Q: What chemical problem does this site pose? The target is a cation efflux protein cytoplasmic domain-containing protein from Kutzneria sp. CA-103260, and the binder is a nanobody.

Target: MLEALQASQGLISSEVRGVSVQIEADRVVLHFALWRLTGEVEEDISDMVFELDALRGGHTAVETVIHVGPTDDSWPGRGGRLIYLAKDPAPGW

Starting nanobody: QVQLQESGGGTVQPGGSLKLSCSAAPEGTLRIVTAGWFRQAPGQEREFVAGIRWRSGSTYYADSVKGRFTISRDNAMNAVYLQMNSVKAEDTAVYYCAADLRDLRPPVIRSKIYWGQGTQVTVSS

Backbone model:
Amino acid sequence: MLEALQASQGLISSEVRGVSVQIEADRVVLHFALWRLTGEVEEDISDMVFELDALRGGHTAVETVIHVGPTDDSWPGRGGRLIYLAKDPAPGW
Amino acid sequence: QVQLQESGGGTVQPGGSLKLSCSAAPEGTLRIVTAGWFRQAPGQEREFVAGIRWRSGSTYYADSVKGRFTISRDNAMNAVYLQMNSVKAEDTAVYYCAADLRDLRPPVIRSKIYWGQGTQVTVSS
Repeated sequence: MLEALQASQGLISSEVRGVSVQIEADRVVLHFALWRLTGEVEEDISDMVFELDALRGGHTAVETVIHVGPTDDSWPGRGGRLIYLAKDPAPGW
Repeated sequence: QVQLQESGGGTVQPGGSLKLSCSAAPEGTLRIVTAGWFRQAPGQEREFVAGIRWRSGSTYYADSVKGRFTISRDNAMNAVYLQMNSVKAEDTAVYYCAADLRDLRPPVIRSKIYWGQGTQVTVSS
């Protein structure tokens, strides 16, 4: 978890509202809450997940869930361990 | 279930060239976000080789293969290629194709990385 966050720090864009992790026996689920979904942020997230999966040697499946919306009760990632939370809205939003 | 199919593996002499191909046939609402190649030599961990962002076409490479390998894609065929030039003995490995396939159905977007079964590349004189 910490290694994954550190390896991907430069890839988190201003579109990301929050990131949480849910660790299960056979998989790790990364939850993202975004201000908006763009092709660039989608590809940035995918690059980060590829690096995480490669570093773990493929022994633990890594899955991604993207939610466009707030980090409130409607966010599927609210039950995971919060590892990033934006304090201010992205510029112009 | 999505299946990735690698091809093009084989034996090649040091300094030679080989081209690997991967067919990623997404089903339904799935689409490719990124794709890439990884490799694993006996007794070693799987390592990243090359990646390509599907929408932008941007490519990126492990330092050990920069200048020698080229990743490319055919958007219409959902195919990913790895052109291997100036190969070295250390390039001997099983090469795996991987793709991040994203399901864009609301209200949430889910993705999972899918892997091929691998193709052997052997560099020997």

A: The binder must cover an acidic helix bearing exposed hydrophobic side chains while satisfying the backbone of a neighbouring strand. Initially, CDR1 and CDR2 meet the helix, and CDR3 pairs with the strand. Numbering is sequential along each chain, not by an antibody scheme. All structures and outcomes here are predictions, with no affinity measurements behind them.

Q: What does V108E in the binder's CDR3 do?

A: Predicted binding is improved. Valine touches target V65, and glutamate also reaches target P76. Binder R53 and W54 gain helix contacts too, so the cause is uncertain. This becomes the running best.

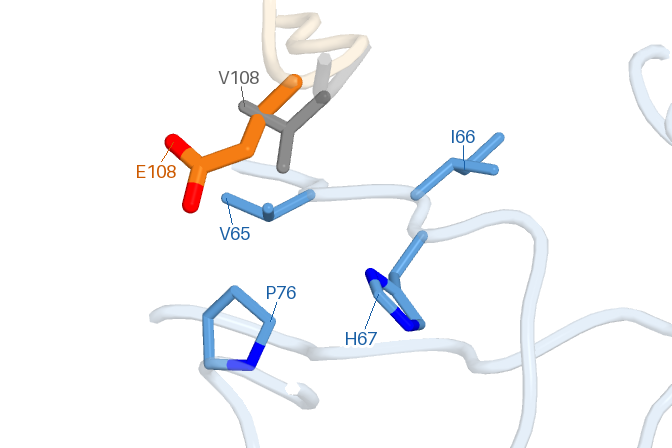
V108E near target V65 and P76, with the old side chain gray, the new one orange and target residues blue. These views use one predicted model apiece and draw its polar contacts as dashes; the discussion ignores those that don't recur across predictions.

Q: What about T34R in CDR1 with I109W in CDR3?

A: The design is far inferior by the score. Threonine hydrogen-bonds to target S46 and isoleucine rests against target I66, but the substituted binder cannot be placed reliably. Either larger side chain might crowd the interface.

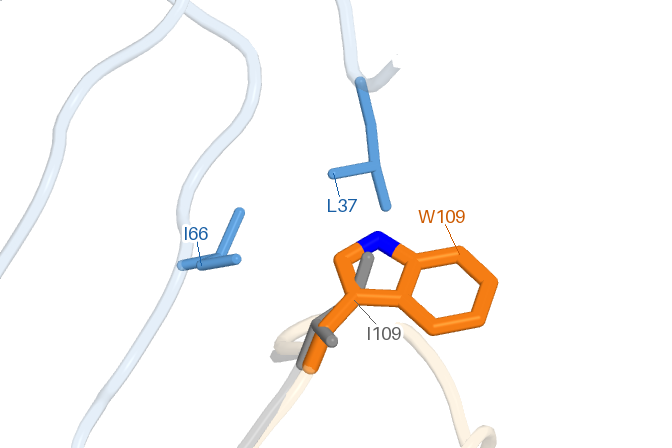
I109W with target L37 and I66.

Q: And R110Y with S111G, both in CDR3?

A: Predicted binding is improved, and both are kept. Tyrosine retains the contact with target V65 while removing a positive charge near target R27, plausibly relieving repulsion. Glycine preserves serine's backbone bond to target T64, and binder E108 gains a hydrogen bond to target H67. Neither substitution can be credited alone.

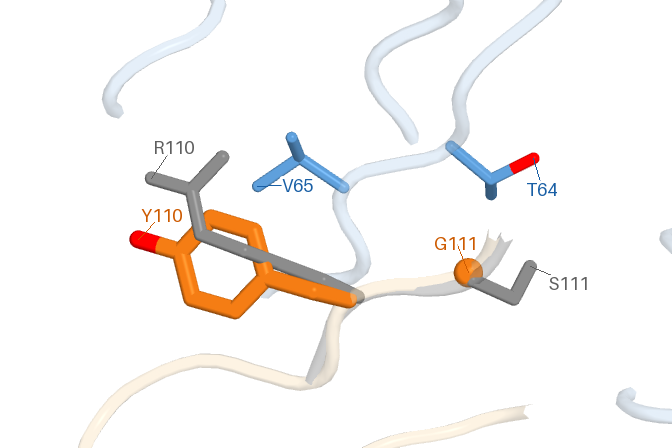
R110Y and S111G with target T64 and V65.

Q: How does T34I fare?

A: It reduces predicted binding. Isoleucine touches target S46, D47 and F50 but lacks threonine's hydroxyl for bonding to S46. That loss may outweigh the extra packing, so threonine stays.

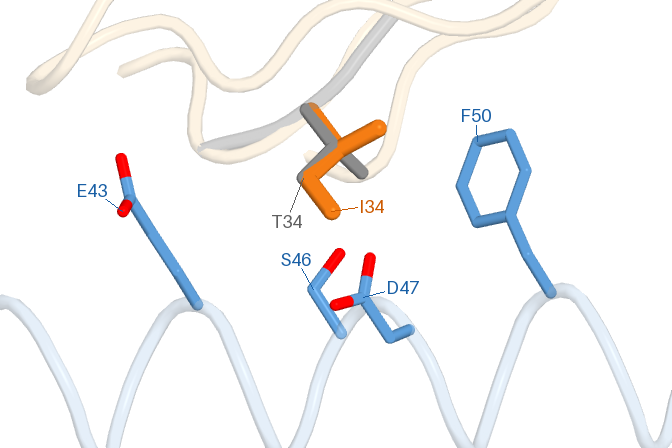
T34I with target S46, D47 and F50.

Q: What happens on going back with E108V?

A: The score is about level. Valine gives up the hydrogen bond to target H67 and contact with P76 but touches target I66, while binder Y110 bonds to target E63. The contacts don't explain why this position mattered earlier. Glutamate remains.

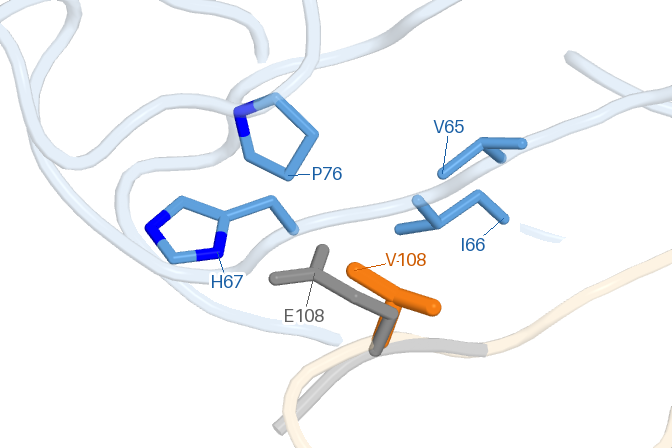
E108V with target V65, I66, H67 and P76.

Q: And E108Q?

A: Predicted binding is essentially unchanged. Glutamine reproduces glutamate's packing and its hydrogen bond to target H67, suggesting that the charge is dispensable. The running best stands.

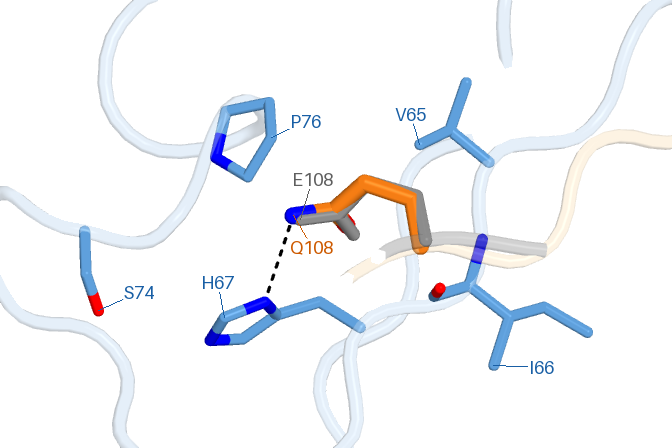
E108Q with target V65, H67 and P76.

Q: What comes of Y110F with I113R in CDR3?

A: Predicted binding is greatly reduced. Phenylalanine touches target V65 as tyrosine does. Isoleucine lies against target V49, F50 and D53, whereas arginine forms a salt bridge to D53 and leaves V49. Binder A98 also loses target F50. Poorer hydrophobic cover is a plausible cause, though the substitutions are not separated.

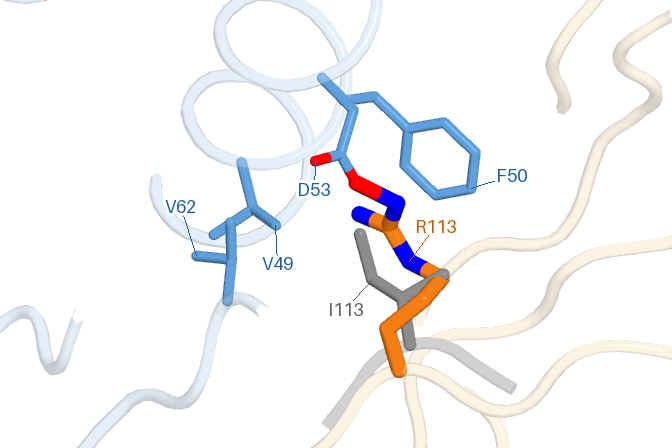
I113R with target V49, F50 and D53.

Q: What does D100Y in CDR3 do?

A: It is superior by the score and is carried forward. Aspartate hydrogen-bonds to target S46 and touches F50. Tyrosine spans target S46, V49, F50 and T64, moving the hydrogen bond to T64. Its ring probably fills the space between helix and strand better, and it removes a negative charge beside an acidic surface.

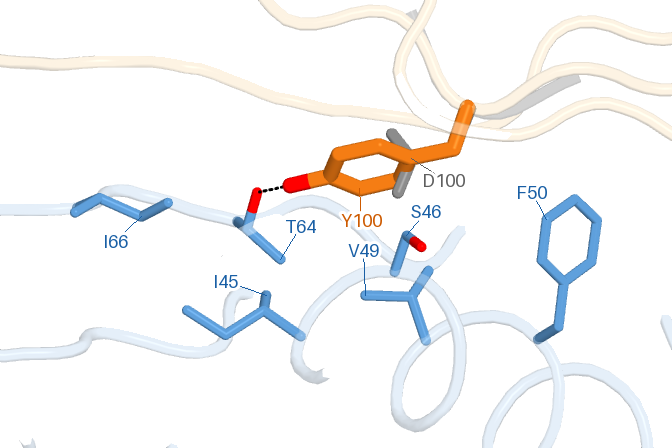
D100Y with target S46, V49, F50 and T64.

Q: Does I109V make a difference?

A: Predicted binding hardly moves. Valine loses isoleucine's packing against target L37 and I66 but keeps the backbone bond to I66, which may matter more. Isoleucine is retained.

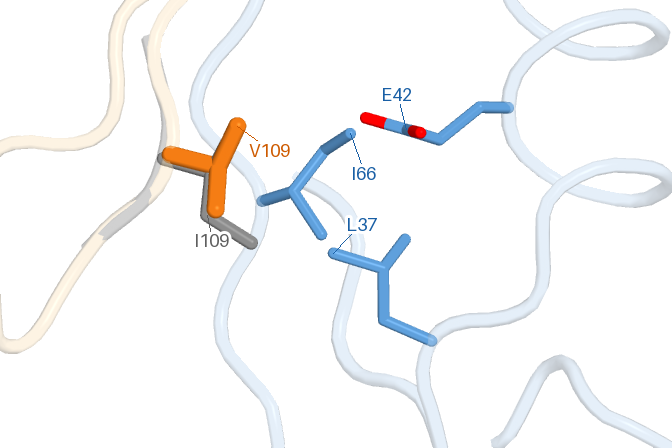
I109V with target L37 and I66.

Q: What about Y100N?

A: This design is inferior by the score. Asparagine bonds to target S46, as aspartate did, and loses tyrosine's contacts with target V49 and T64. Since it is neutral, tyrosine's advantage seems to involve reach and packing, beyond removing charge.

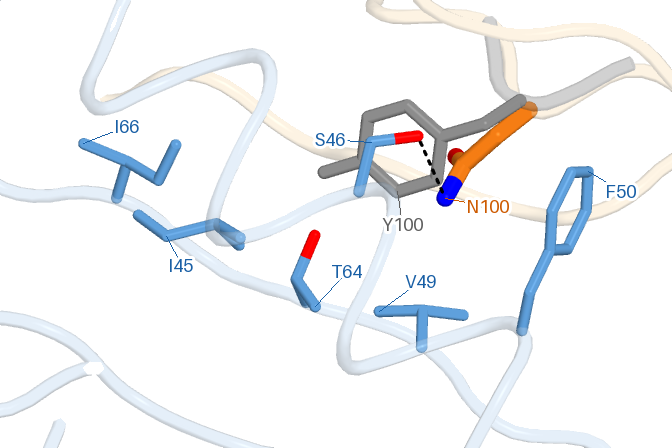
Y100N with target S46, V49, F50 and T64.

Q: How about R53T in CDR2 with I109P?

A: Together they sharply reduce predicted binding. Threonine still touches target E43 but cannot make arginine's salt bridges to target E43, D44 and D47. Proline keeps a backbone bond to target I66, presumably through its carbonyl, while losing the packing on L37 and I66. Lost charge pairing and a constrained backbone could both contribute.

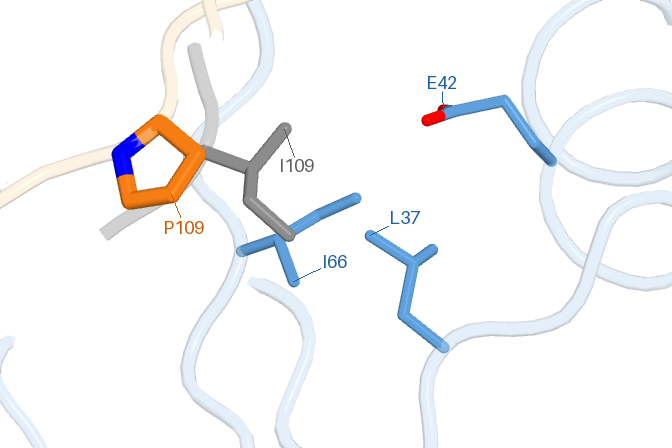
I109P with target L37 and I66.

Q: And A35M in CDR1 with R102A in CDR3?

A: Predicted binding is improved, making this the running best. Alanine 35 has no consistent target contact, and methionine only grazes target F50. Alanine 102 gives up arginine's salt bridge to target E42, which binder R31 takes over. Binder T34 gains target F50 and framework E45 reaches target G57, while binder R53 keeps only its D47 salt bridge. The local contacts don't explain the gain or assign it to either substitution.

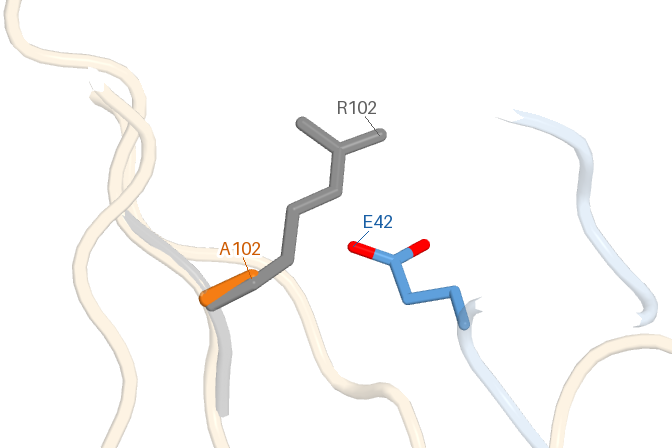
R102A with target E42.

Q: What does I109V do in this background?

A: Again, predicted binding is about the same. The backbone bond to target I66 survives while the packing on L37 and I66 goes, and the substitution is not adopted.

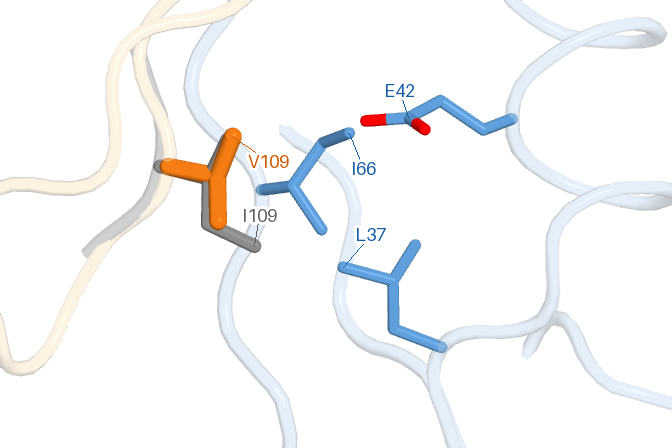
I109V beside target L37, E42 and I66.

Q: And Y100N here?

A: The reduction in predicted binding is large. Asparagine again bonds to target S46 and leaves V49 and T64. Binder framework residues R46 and F48 also lose target G57 and F50, respectively, hinting that tyrosine helps seat the wider interface.

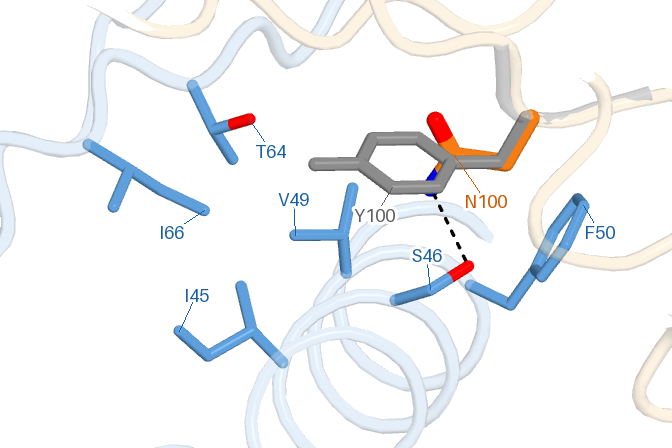
Y100N among target S46, V49, F50 and T64.

Q: What about G28P in CDR1 together with I109V?

A: The score shows no clear change, so neither is kept. Position 28 makes no lasting target contact as glycine or proline. Valine once more sheds packing while holding the backbone bond to target I66.

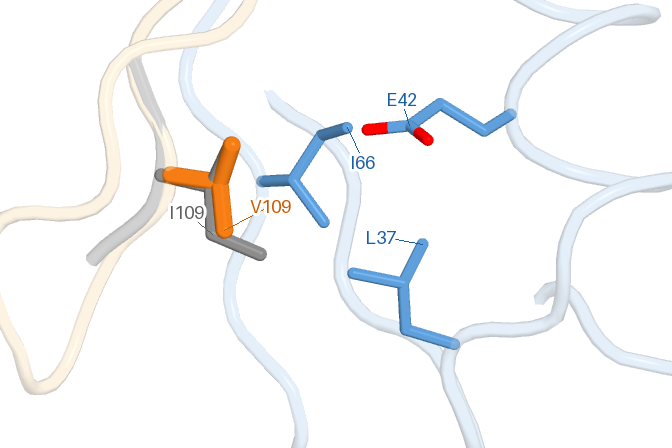
I109V next to target L37 and I66.

Q: How does T34L with G111R turn out?

A: It is far inferior by the score. No dependable binding arrangement emerges, so the new contacts are unknown. Leucine cannot supply threonine's hydrogen bond to target S46, and arginine may not fit where glycine's backbone meets target T64. Either could be responsible.

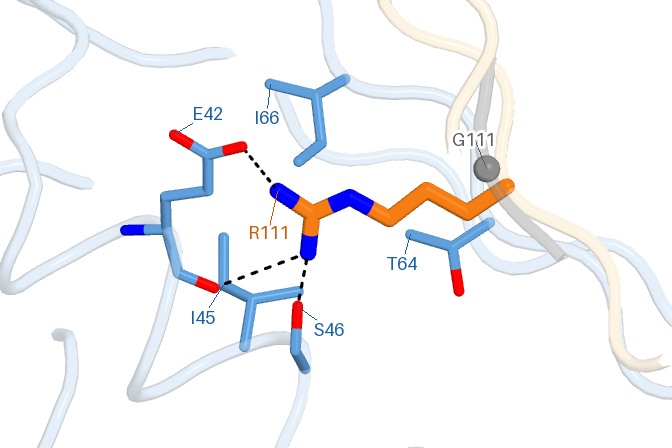
G111R with target S46, T64 and I66.

Q: What follows from R53M with I109F?

A: Predicted binding is reduced. Methionine touches target E43 but forfeits arginine's salt bridge to D47. Phenylalanine keeps isoleucine's contacts with target L37 and I66, while binder E45 loses target G57 and H59. The missing charge is a reasonable suspect, although the larger ring may contribute.

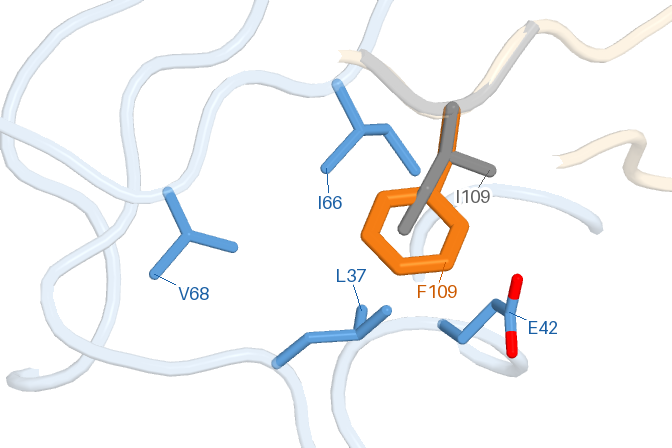
I109F with target L37, I66 and V68.

Q: And Y60L in CDR2 with G111V?

A: Predicted binding is much reduced, and the model offers no trustworthy placement. Tyrosine only brushes target D47 and F50, whereas glycine bonds closely to target T64. Crowding by branched valine would fit the G111R result, but neither design isolates position 111.

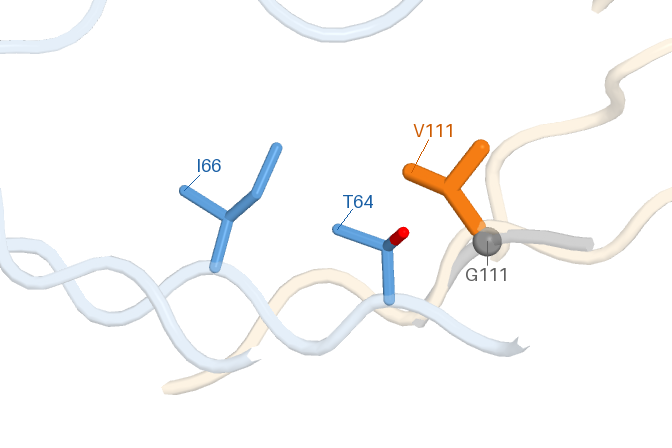
G111V with target T64 and I66.

Q: Which design is best overall?

A: The one carrying A35M, D100Y, R102A, V108E, R110Y and S111G. It is far superior to the start by the score, with a confidently predicted interface.

Its sequence: QVQLQESGGGTVQPGGSLKLSCSAAPEGTLRIVTMGWFRQAPGQEREFVAGIRWRSGSTYYADSVKGRFTISRDNAMNAVYLQMNSVKAEDTAVYYCAAYLADLRPPEIYGKIYWGQGTQVTVSS

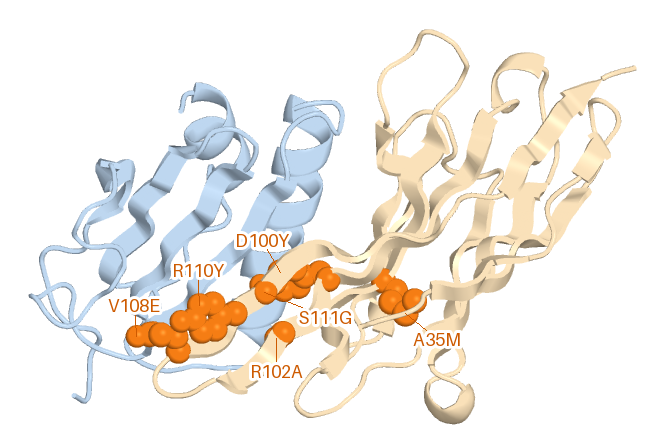
The final complex, with the target pale blue, the binder pale orange and side chains that differ from the start as orange spheres.

Q: What does this target want from a binder?

A: The predictions favor hydrophobic cover over target V49 and F50, supplied by binder Y100 and I113, with F38, F48 and A98 also against F50. The best-supported choice is tyrosine at 100, which links the helix to target T64. Around this patch, they favor a small hydroxyl-bearing residue at binder 34 for target S46, and arginines at binder 31 and 53 for target E42 and D47.

Along the strand, they favor backbone pairing from binder 109 and 111 to target I66 and T64, with isoleucine or valine at 109 and a small residue at 111. Binder 108 tolerates glutamate, glutamine or valine.

They disfavor short polar residues at 100 and isoleucine at 34. On the weaker evidence of paired substitutions, they also disfavor bulk at 34 or 111, large rings or proline at 109, arginine at 110 or 113, and removing the positive charge at 53.